# Substitutions in a minibinder against a dinitrogenase cofactor biosynthesis domain

The target was a dinitrogenase iron-molybdenum cofactor biosynthesis domain-containing protein from Planctomycetota.

Target sequence: MKIAVTSTGKTSDSQVDQRFGRAAYFIIVDTETMDFSAIENENVAAAGGAGISSAKAVIDACAEVVLTGNCGPNAERTLSVAGVKLYTGVAGTVSEAIELFRNGNLAEAGGPNVQSRFGTGN

Starting binder sequence: QNMTAEELEDYMFDKLKNEMKQLKDEASEEEAKELQAFLKFFKRAFKKFMKAQKKGESDEEIEELFDIVLFLFDMILDRIRRLLRRLRQ

Backbone model:
Amino acid sequence: MKIAVTSTGKTSDSQVDQRFGRAAYFIIVDTETMDFSAIENENVAAAGGAGISSAKAVIDACAEVVLTGNCGPNAERTLSVAGVKLYTGVAGTVSEAIELFRNGNLAEAGGPNVQSRFGTGN
Amino acid sequence: QNMTAEELEDYMFDKLKNEMKQLKDEASEEEAKELQAFLKFFKRAFKKFMKAQKKGESDEEIEELFDIVLFLFDMILDRIRRLLRRLRQ
Repeated sequence: MKIAVTSTGKTSDSQVDQRFGRAAYFIIVDTETMDFSAIENENVAAAGGAGISSAKAVIDACAEVVLTGNCGPNAERTLSVAGVKLYTGVAGTVSEAIELFRNGNLAEAGGPNVQSRFGTGN
Repeated sequence: QNMTAEELEDYMFDKLKNEMKQLKDEASEEEAKELQAFLKFFKRAFKKFMKAQKKGESDEEIEELFDIVLFLFDMILDRIRRLLRRLRQ
């Protein structure tokens, strides 16, 4: 499957970007092959709607999972509607974030400890 | 009554099915995996749209959900049509 990581730069040594909608880059990784690609975020300077547009960009990149620092409610909703899993509060380098995800050491936003009709069991 | 939403469902899914049928198993394994991911996104979004229609959510909520449905629909069709053009060459 493919995951998207918000990144301050083009490489896996870059830091996770703490803003989803205005992240500098999305690093798309195929967890089966470990192939990486970088997508420059066209929304970094947008006046508004950056969260929704960035969510659409990662969906268009076939990402089923997003790793990021902070994510606004509009972006979170767009990802949730498509069924994309979102992990927030992620720090460190992109490569470190990917390892945490692969090892099961990240908690999904609104995950198993939240009894909500949002984001679960669609 | 939500008959228009049900008719829209039939139209959109039949359209996607017919377009994918033209690929005739000629898509690569990676291309097929990507299309399956897009179809999952579309099905999930459409289900939420239908649920909002049935609950009588606000026009703004329904419109926002439908915009996402249309985005996914157009994205899948564009991807399939680009694949078909490549295969015809």

All structures and effects on binding described here were computed rather than measured.

## Contacts along binder helices 2 and 3

The first mutant carried p.Ala45Thr in binder helix 2, where the alanine made a backbone-to-backbone hydrogen bond with target Val81. It underperformed the starting sequence in silico by a wide margin and was dropped. No reliable bound arrangement emerged. With the two backbones so close, there was probably too little room for a branched side chain.

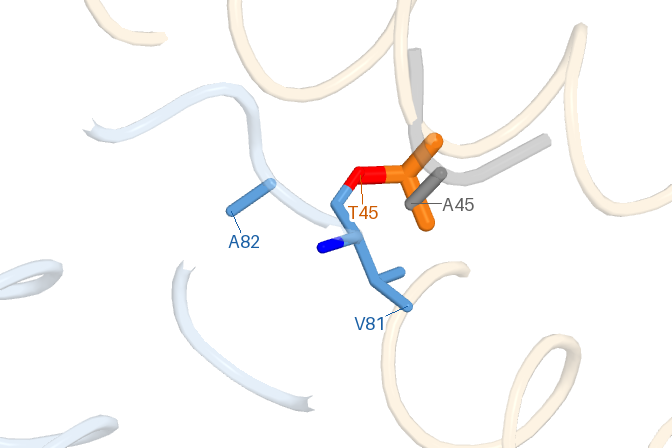
Binder p.Ala45Thr, with the old side chain in gray, the new one in orange, and target Val81 and Ala82 in blue. These views use one predicted model apiece and draw its polar contacts as dashes; some don't hold up in repeat predictions, and the text doesn't count them.

In binder helix 3, p.Met75Pro replaced a methionine that rested against target Asp60. The substitution was expected to reduce affinity greatly and was not kept. The proline touched target Lys56 instead, while binder Ile68 reached target Arg77 and binder Leu72 reached target Ile59. Proline lacks the amide hydrogen needed for helical hydrogen bonding, so these contacts may have reflected a distorted helix.

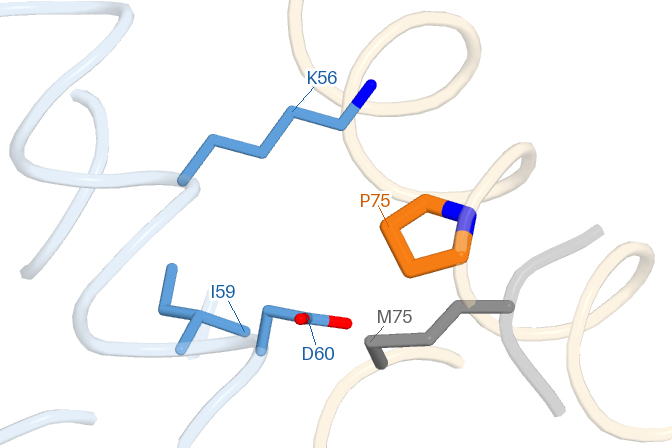
Binder p.Met75Pro with target Lys56, Ile59 and Asp60.

The substitution p.Lys40Glu reversed the charge of a helix 2 residue that formed a salt bridge with target Glu64. This mutant underperformed in silico, leaving the parent sequence in place. The glutamate found no lasting partner, and binder Arg44 lost its hydrogen bond to the backbone of target Gly83. Trading attraction for repulsion beside an acidic loop residue was the likely cost.

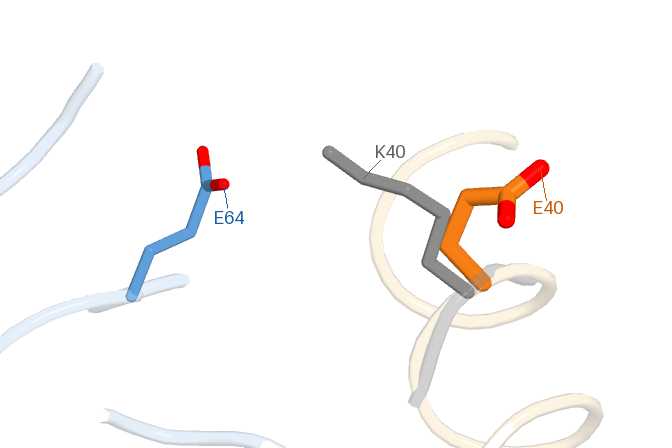
Binder p.Lys40Glu with target Glu64.

One turn along, p.Arg44Lys changed the arginine that lay against target Ala82 and Gly83 and hydrogen-bonded to the latter's backbone. The mutant outperformed the parent sequence in silico and took its place. Lysine kept only the Ala82 contact, but binder Lys48 gained a hydrogen bond to the backbone of target Ser80. A slimmer positive side chain may have let helix 2 settle better against the end of the target helix.

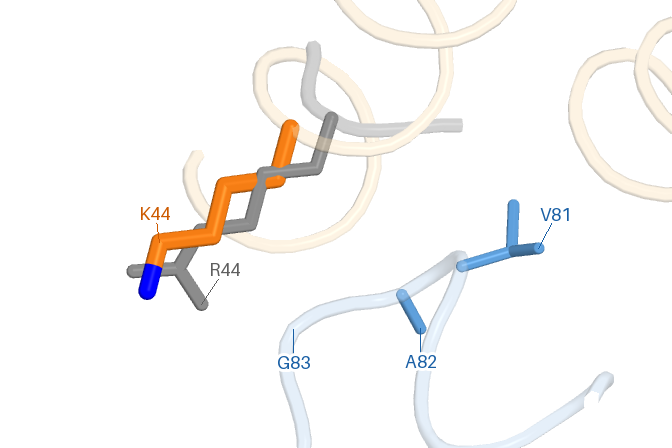
Binder p.Arg44Lys with target Val81, Ala82 and Gly83.

## In and around the hydrophobic center

On the Lys44 background, p.Phe38Tyr added a hydroxyl to a binder ring that contacted target Asp60 and Cys62. Predicted affinity stayed about level, and phenylalanine was retained. Tyrosine kept both contacts and hydrogen-bonded to the Asp60 backbone, while binder Ala37 met target Cys62. However, binder Arg79 lost its hydrogen bond and salt bridge to target Asp60, and binder Glu34 lost its salt bridge to target Lys2. The gains and losses plausibly cancelled.

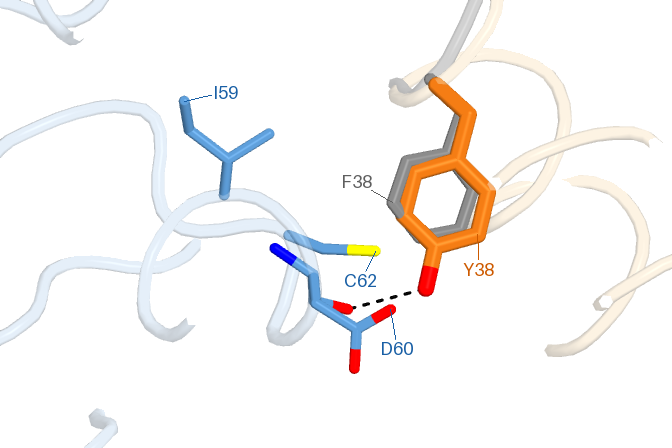
Binder p.Phe38Tyr with target Ile59, Asp60 and Cys62.

The same chemical change, p.Phe41Tyr, was made where helix 2 set a ring among target Ile59, Cys62, Glu64, Ala82 and Val84. A large reduction in affinity was expected, and the mutant was discarded. It could not be placed on the target with confidence. This mostly nonpolar pocket probably offered neither space nor a hydrogen-bond partner for a buried hydroxyl.

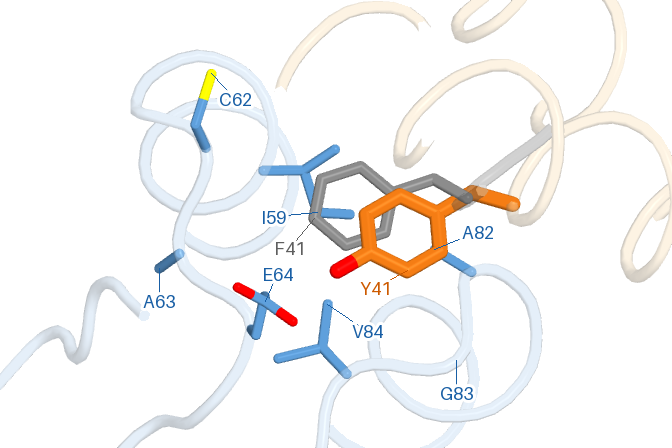
Binder p.Phe41Tyr among target residues including Ile59, Cys62, Glu64, Ala82 and Val84.

On helix 3, p.Leu72Tyr replaced a leucine that only grazed target Ile59 and Ala82. In silico, the mutant underperformed severely, so leucine stayed. The modelled complex was too uncertain to assign contacts. Light contact need not mean spare room: a long, rigid tyrosine may have collided with the target or disturbed the packing of the binder's own helices.

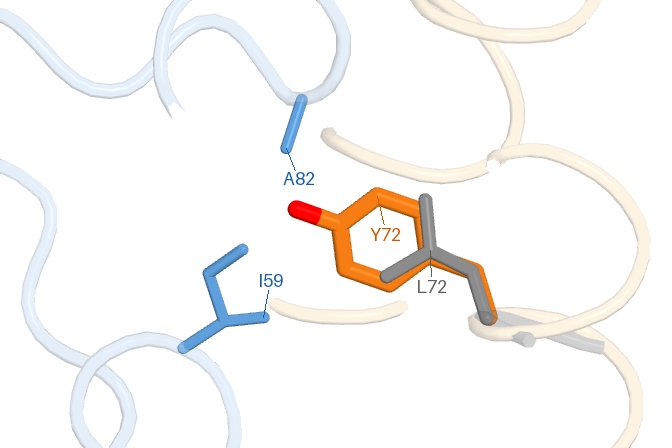
Binder p.Leu72Tyr, laid onto the pose of the parent sequence, with target Ile59 and Ala82.

With p.Leu65Phe, an aromatic ring replaced a helix 3 leucine that leaned on target Val81. This was expected to reduce affinity and was not carried forward. Phenylalanine still touched Val81, and binder Phe71 gained a contact with target Ile59, so the contacts did not explain the decline.

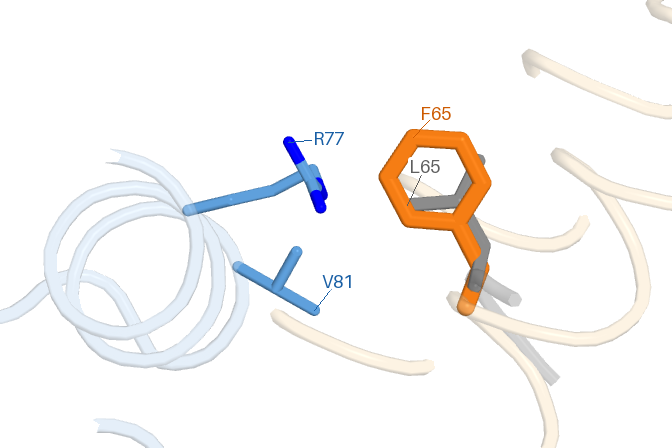
Binder p.Leu65Phe with target Arg77 and Val81.

## The target loop at Cys62 and Glu64

The substitution p.Ala37Val enlarged a helix 2 residue that had no consistent contact with the target. The mutant far outperformed the parent sequence in silico and replaced it. Valine packed against target Cys62 and Glu64, while binder Phe41 gave up its Cys62 contact and binder Glu30 came near the like-charged target Asp30. The added methyl groups probably filled a gap beside the loop, outweighing those drawbacks.

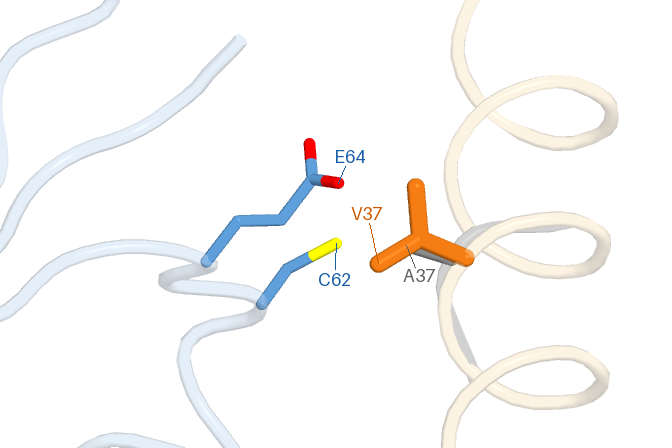
Binder p.Ala37Val with target Cys62 and Glu64.

Next, p.Val37Gly removed the side chain that now lay against target Cys62 and Glu64. Affinity was expected to be sharply reduced, and valine was kept. Glycine only brushed Cys62, although binder Phe41 regained its contact there. The result supported the idea that this space needed filling, and glycine's flexibility may also have weakened the helix.

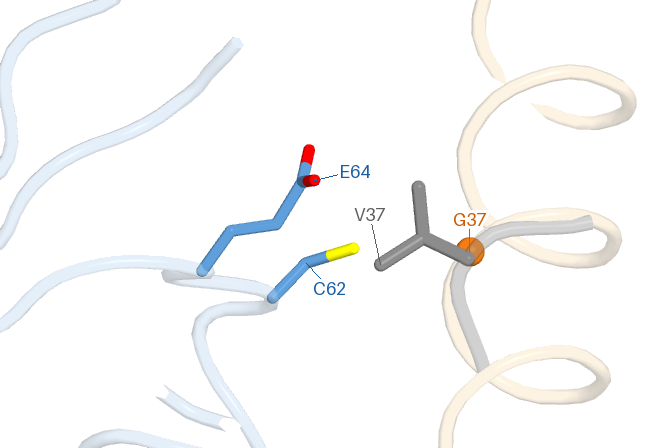
Binder p.Val37Gly with target Cys62 and Glu64.

## The target helices bearing Lys56 and Val81

In binder helix 3, p.Phe71Met put a flexible chain in place of a ring that touched target Lys56 and Ile59. The mutant roughly matched the parent sequence in silico and was not adopted. Methionine kept Lys56 and exchanged Ile59 for target Thr78. Binder Phe38, Phe41 and Leu72 gained contacts with target Ile59, Cys62 and Ala82, respectively, which may have made up for the missing ring.

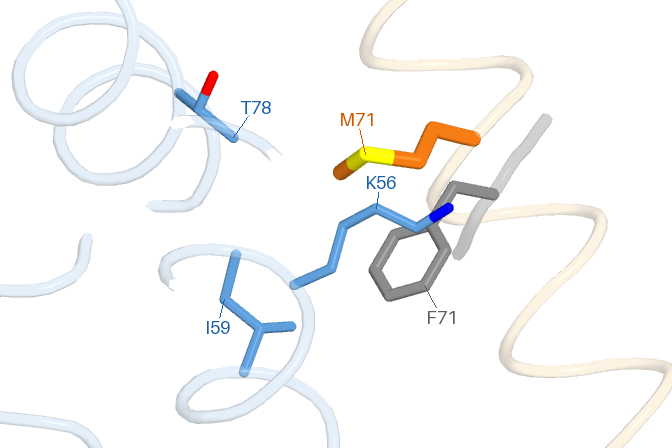
Binder p.Phe71Met with target Lys56, Ile59 and Thr78.

The same phenylalanine, lying against target Lys56 and Ile59, was then changed by p.Phe71Leu. Little effect on affinity was expected, so the parent sequence stood. Leucine touched only Lys56. Binder Phe38 exchanged target Cys62 for Ile59, binder Phe41 picked up Cys62, and binder Glu61 formed a salt bridge with target Arg77. The site seemed to tolerate smaller nonpolar side chains because other contacts could adjust.

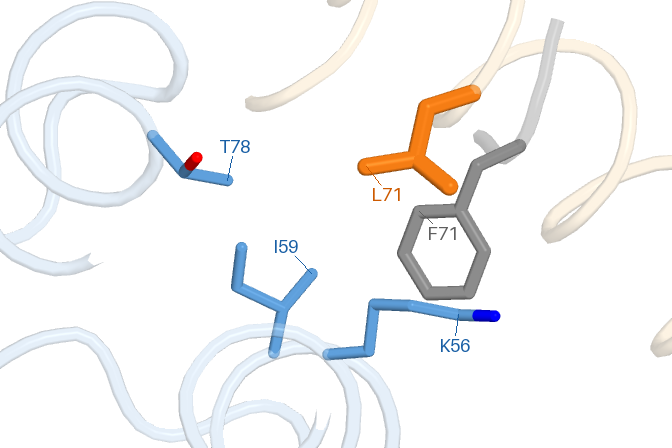
Binder p.Phe71Leu with target Lys56, Ile59 and Thr78.

Back on helix 2, p.Ala45Trp replaced the alanine that by now both packed against target Val81 and shared a backbone hydrogen bond with it. This mutant underperformed heavily in silico and was set aside. No dependable binding pose was found. As with threonine, the likeliest explanation was that a larger side chain kept the backbones from approaching each other.

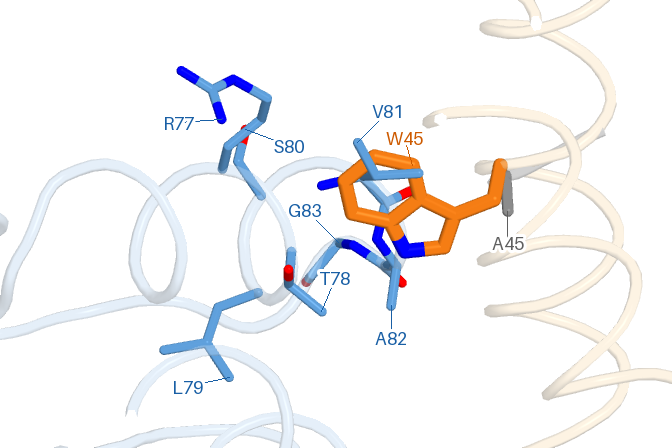
Binder p.Ala45Trp, laid onto the pose of the parent sequence, with target Arg77 through Gly83.

## The polar rim and sites across the binder helices

The substitution p.Glu34Gln neutralized a helix 2 residue that formed a salt bridge with target Lys2 and touched target Cys62. In silico performance was essentially unchanged, and glutamate remained. Glutamine preserved the Cys62 contact without the salt bridge. That ion pair probably contributed little, as is common for charges exposed to water.

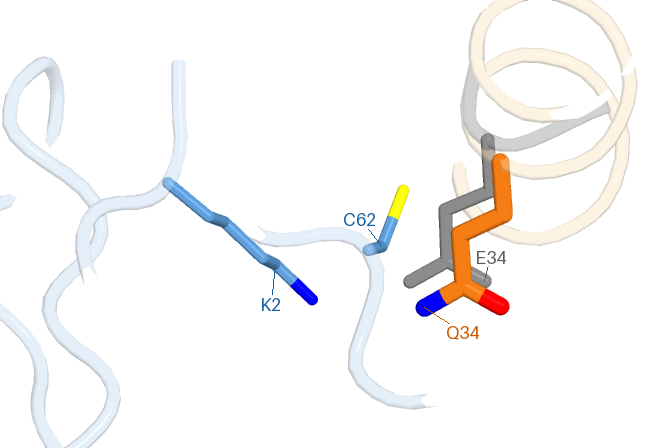
Binder p.Glu34Gln with target Lys2 and Cys62.

One mutant combined p.Asp14Ser, p.Phe38Leu and p.Phe71Trp. In the binder, Asp14 of helix 1 had no persistent target contact, Phe38 touched target Asp60 and Cys62, and Phe71 touched target Lys56 and Ile59. Together the substitutions were expected to enhance affinity, and all three entered the parent sequence. Ser14 likewise made no lasting contact, Leu38 kept only Cys62, Trp71 kept both partners, and binder Phe41 regained target Cys62. The broader indole may have covered the target helix more fully, but none of these substitutions was tested alone, so none could be given the credit.

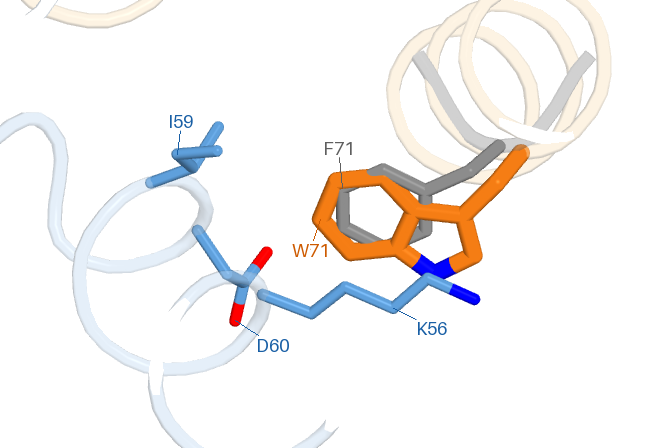
Binder p.Phe71Trp with target Lys56, Ile59 and Asp60.

Another mutant carried p.Glu30Tyr, p.Leu38Gln and p.Ala45Lys, all in helix 2. Binder Glu30 had paired with target Lys2 near target Asp30, Leu38 had touched target Cys62, and Ala45 had packed against and hydrogen-bonded to target Val81. The combination was expected to reduce affinity greatly and was rejected. Its position on the target was uncertain. Crowding at position 45 would fit the threonine and tryptophan results, although a lost salt bridge or a polar residue at position 38 could also have contributed.

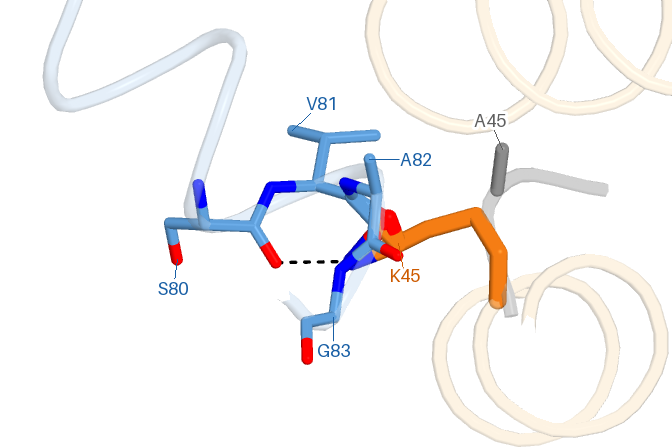
Binder p.Ala45Lys with target Ser80, Val81, Ala82 and Gly83.

In helix 3, p.Phe66Leu altered a residue that did not steadily engage the target. The mutant performed on a par with the parent sequence in silico and was not taken up. Leucine made no stable contact either, which suggested that the position lay outside the binding face.

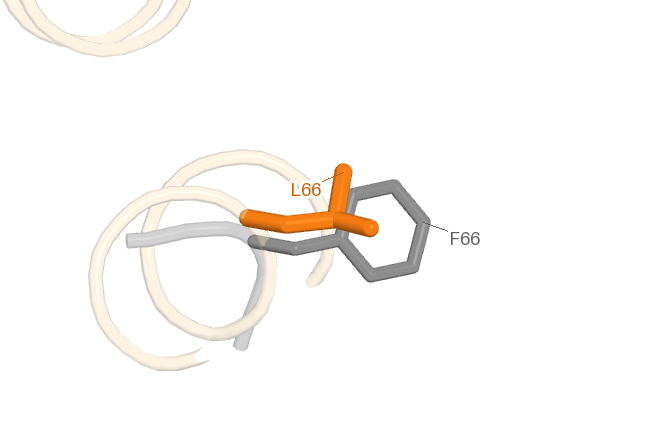
Binder p.Phe66Leu, with no target residue near enough to be drawn.

## The whole interface

The best design overall carried p.Asp14Ser, p.Ala37Val, p.Phe38Leu, p.Arg44Lys and p.Phe71Trp. It far outperformed the starting sequence in silico, and its interface was predicted with confidence.

Final binder sequence: QNMTAEELEDYMFSKLKNEMKQLKDEASEEEAKELQVLLKFFKKAFKKFMKAQKKGESDEEIEELFDIVLWLFDMILDRIRRLLRRLRQ

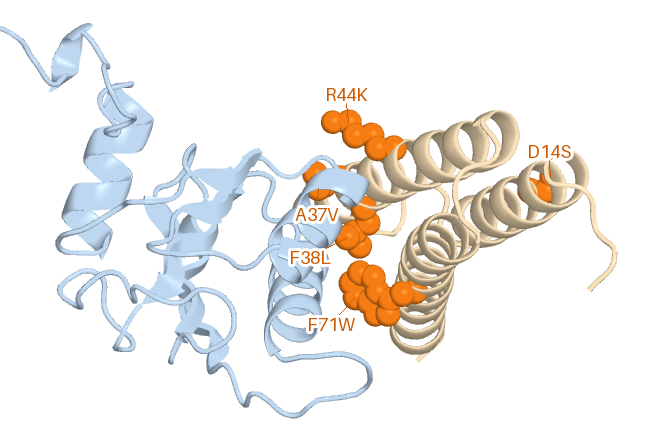
The final complex, with the target in pale blue, the binder in pale orange, and side chains that differ from the start as orange spheres.

The predictions favored a closely fitted nonpolar face on binder helix 2: valine at position 37 against target Cys62 and Glu64, phenylalanine at 41 in the pocket around target Ile59, Ala82 and Val84, and a small alanine at 45 beside target Val81. Around that face they favored positive side chains, with Lys40 paired to target Glu64 and lysine preferred over arginine at 44. Binder Lys48, which was never varied, bonded to the backbone of target Ser80.

On helix 3, the predictions favored leucine over the aromatic residues tried at 65 and 72, while binder Ile68 covered target Thr78 and Val81, and binder Met75 and Arg79 engaged target Asp60. Binder positions 38 and 71 accepted several largely hydrophobic side chains, with leucine and tryptophan in the best design, and position 34 did not need its charge. The changes to avoid, as modelled, were added bulk at 45 or 72, a hydroxyl on the ring at 41, glycine at 37, a negative charge at 40 and proline within the helix at 75.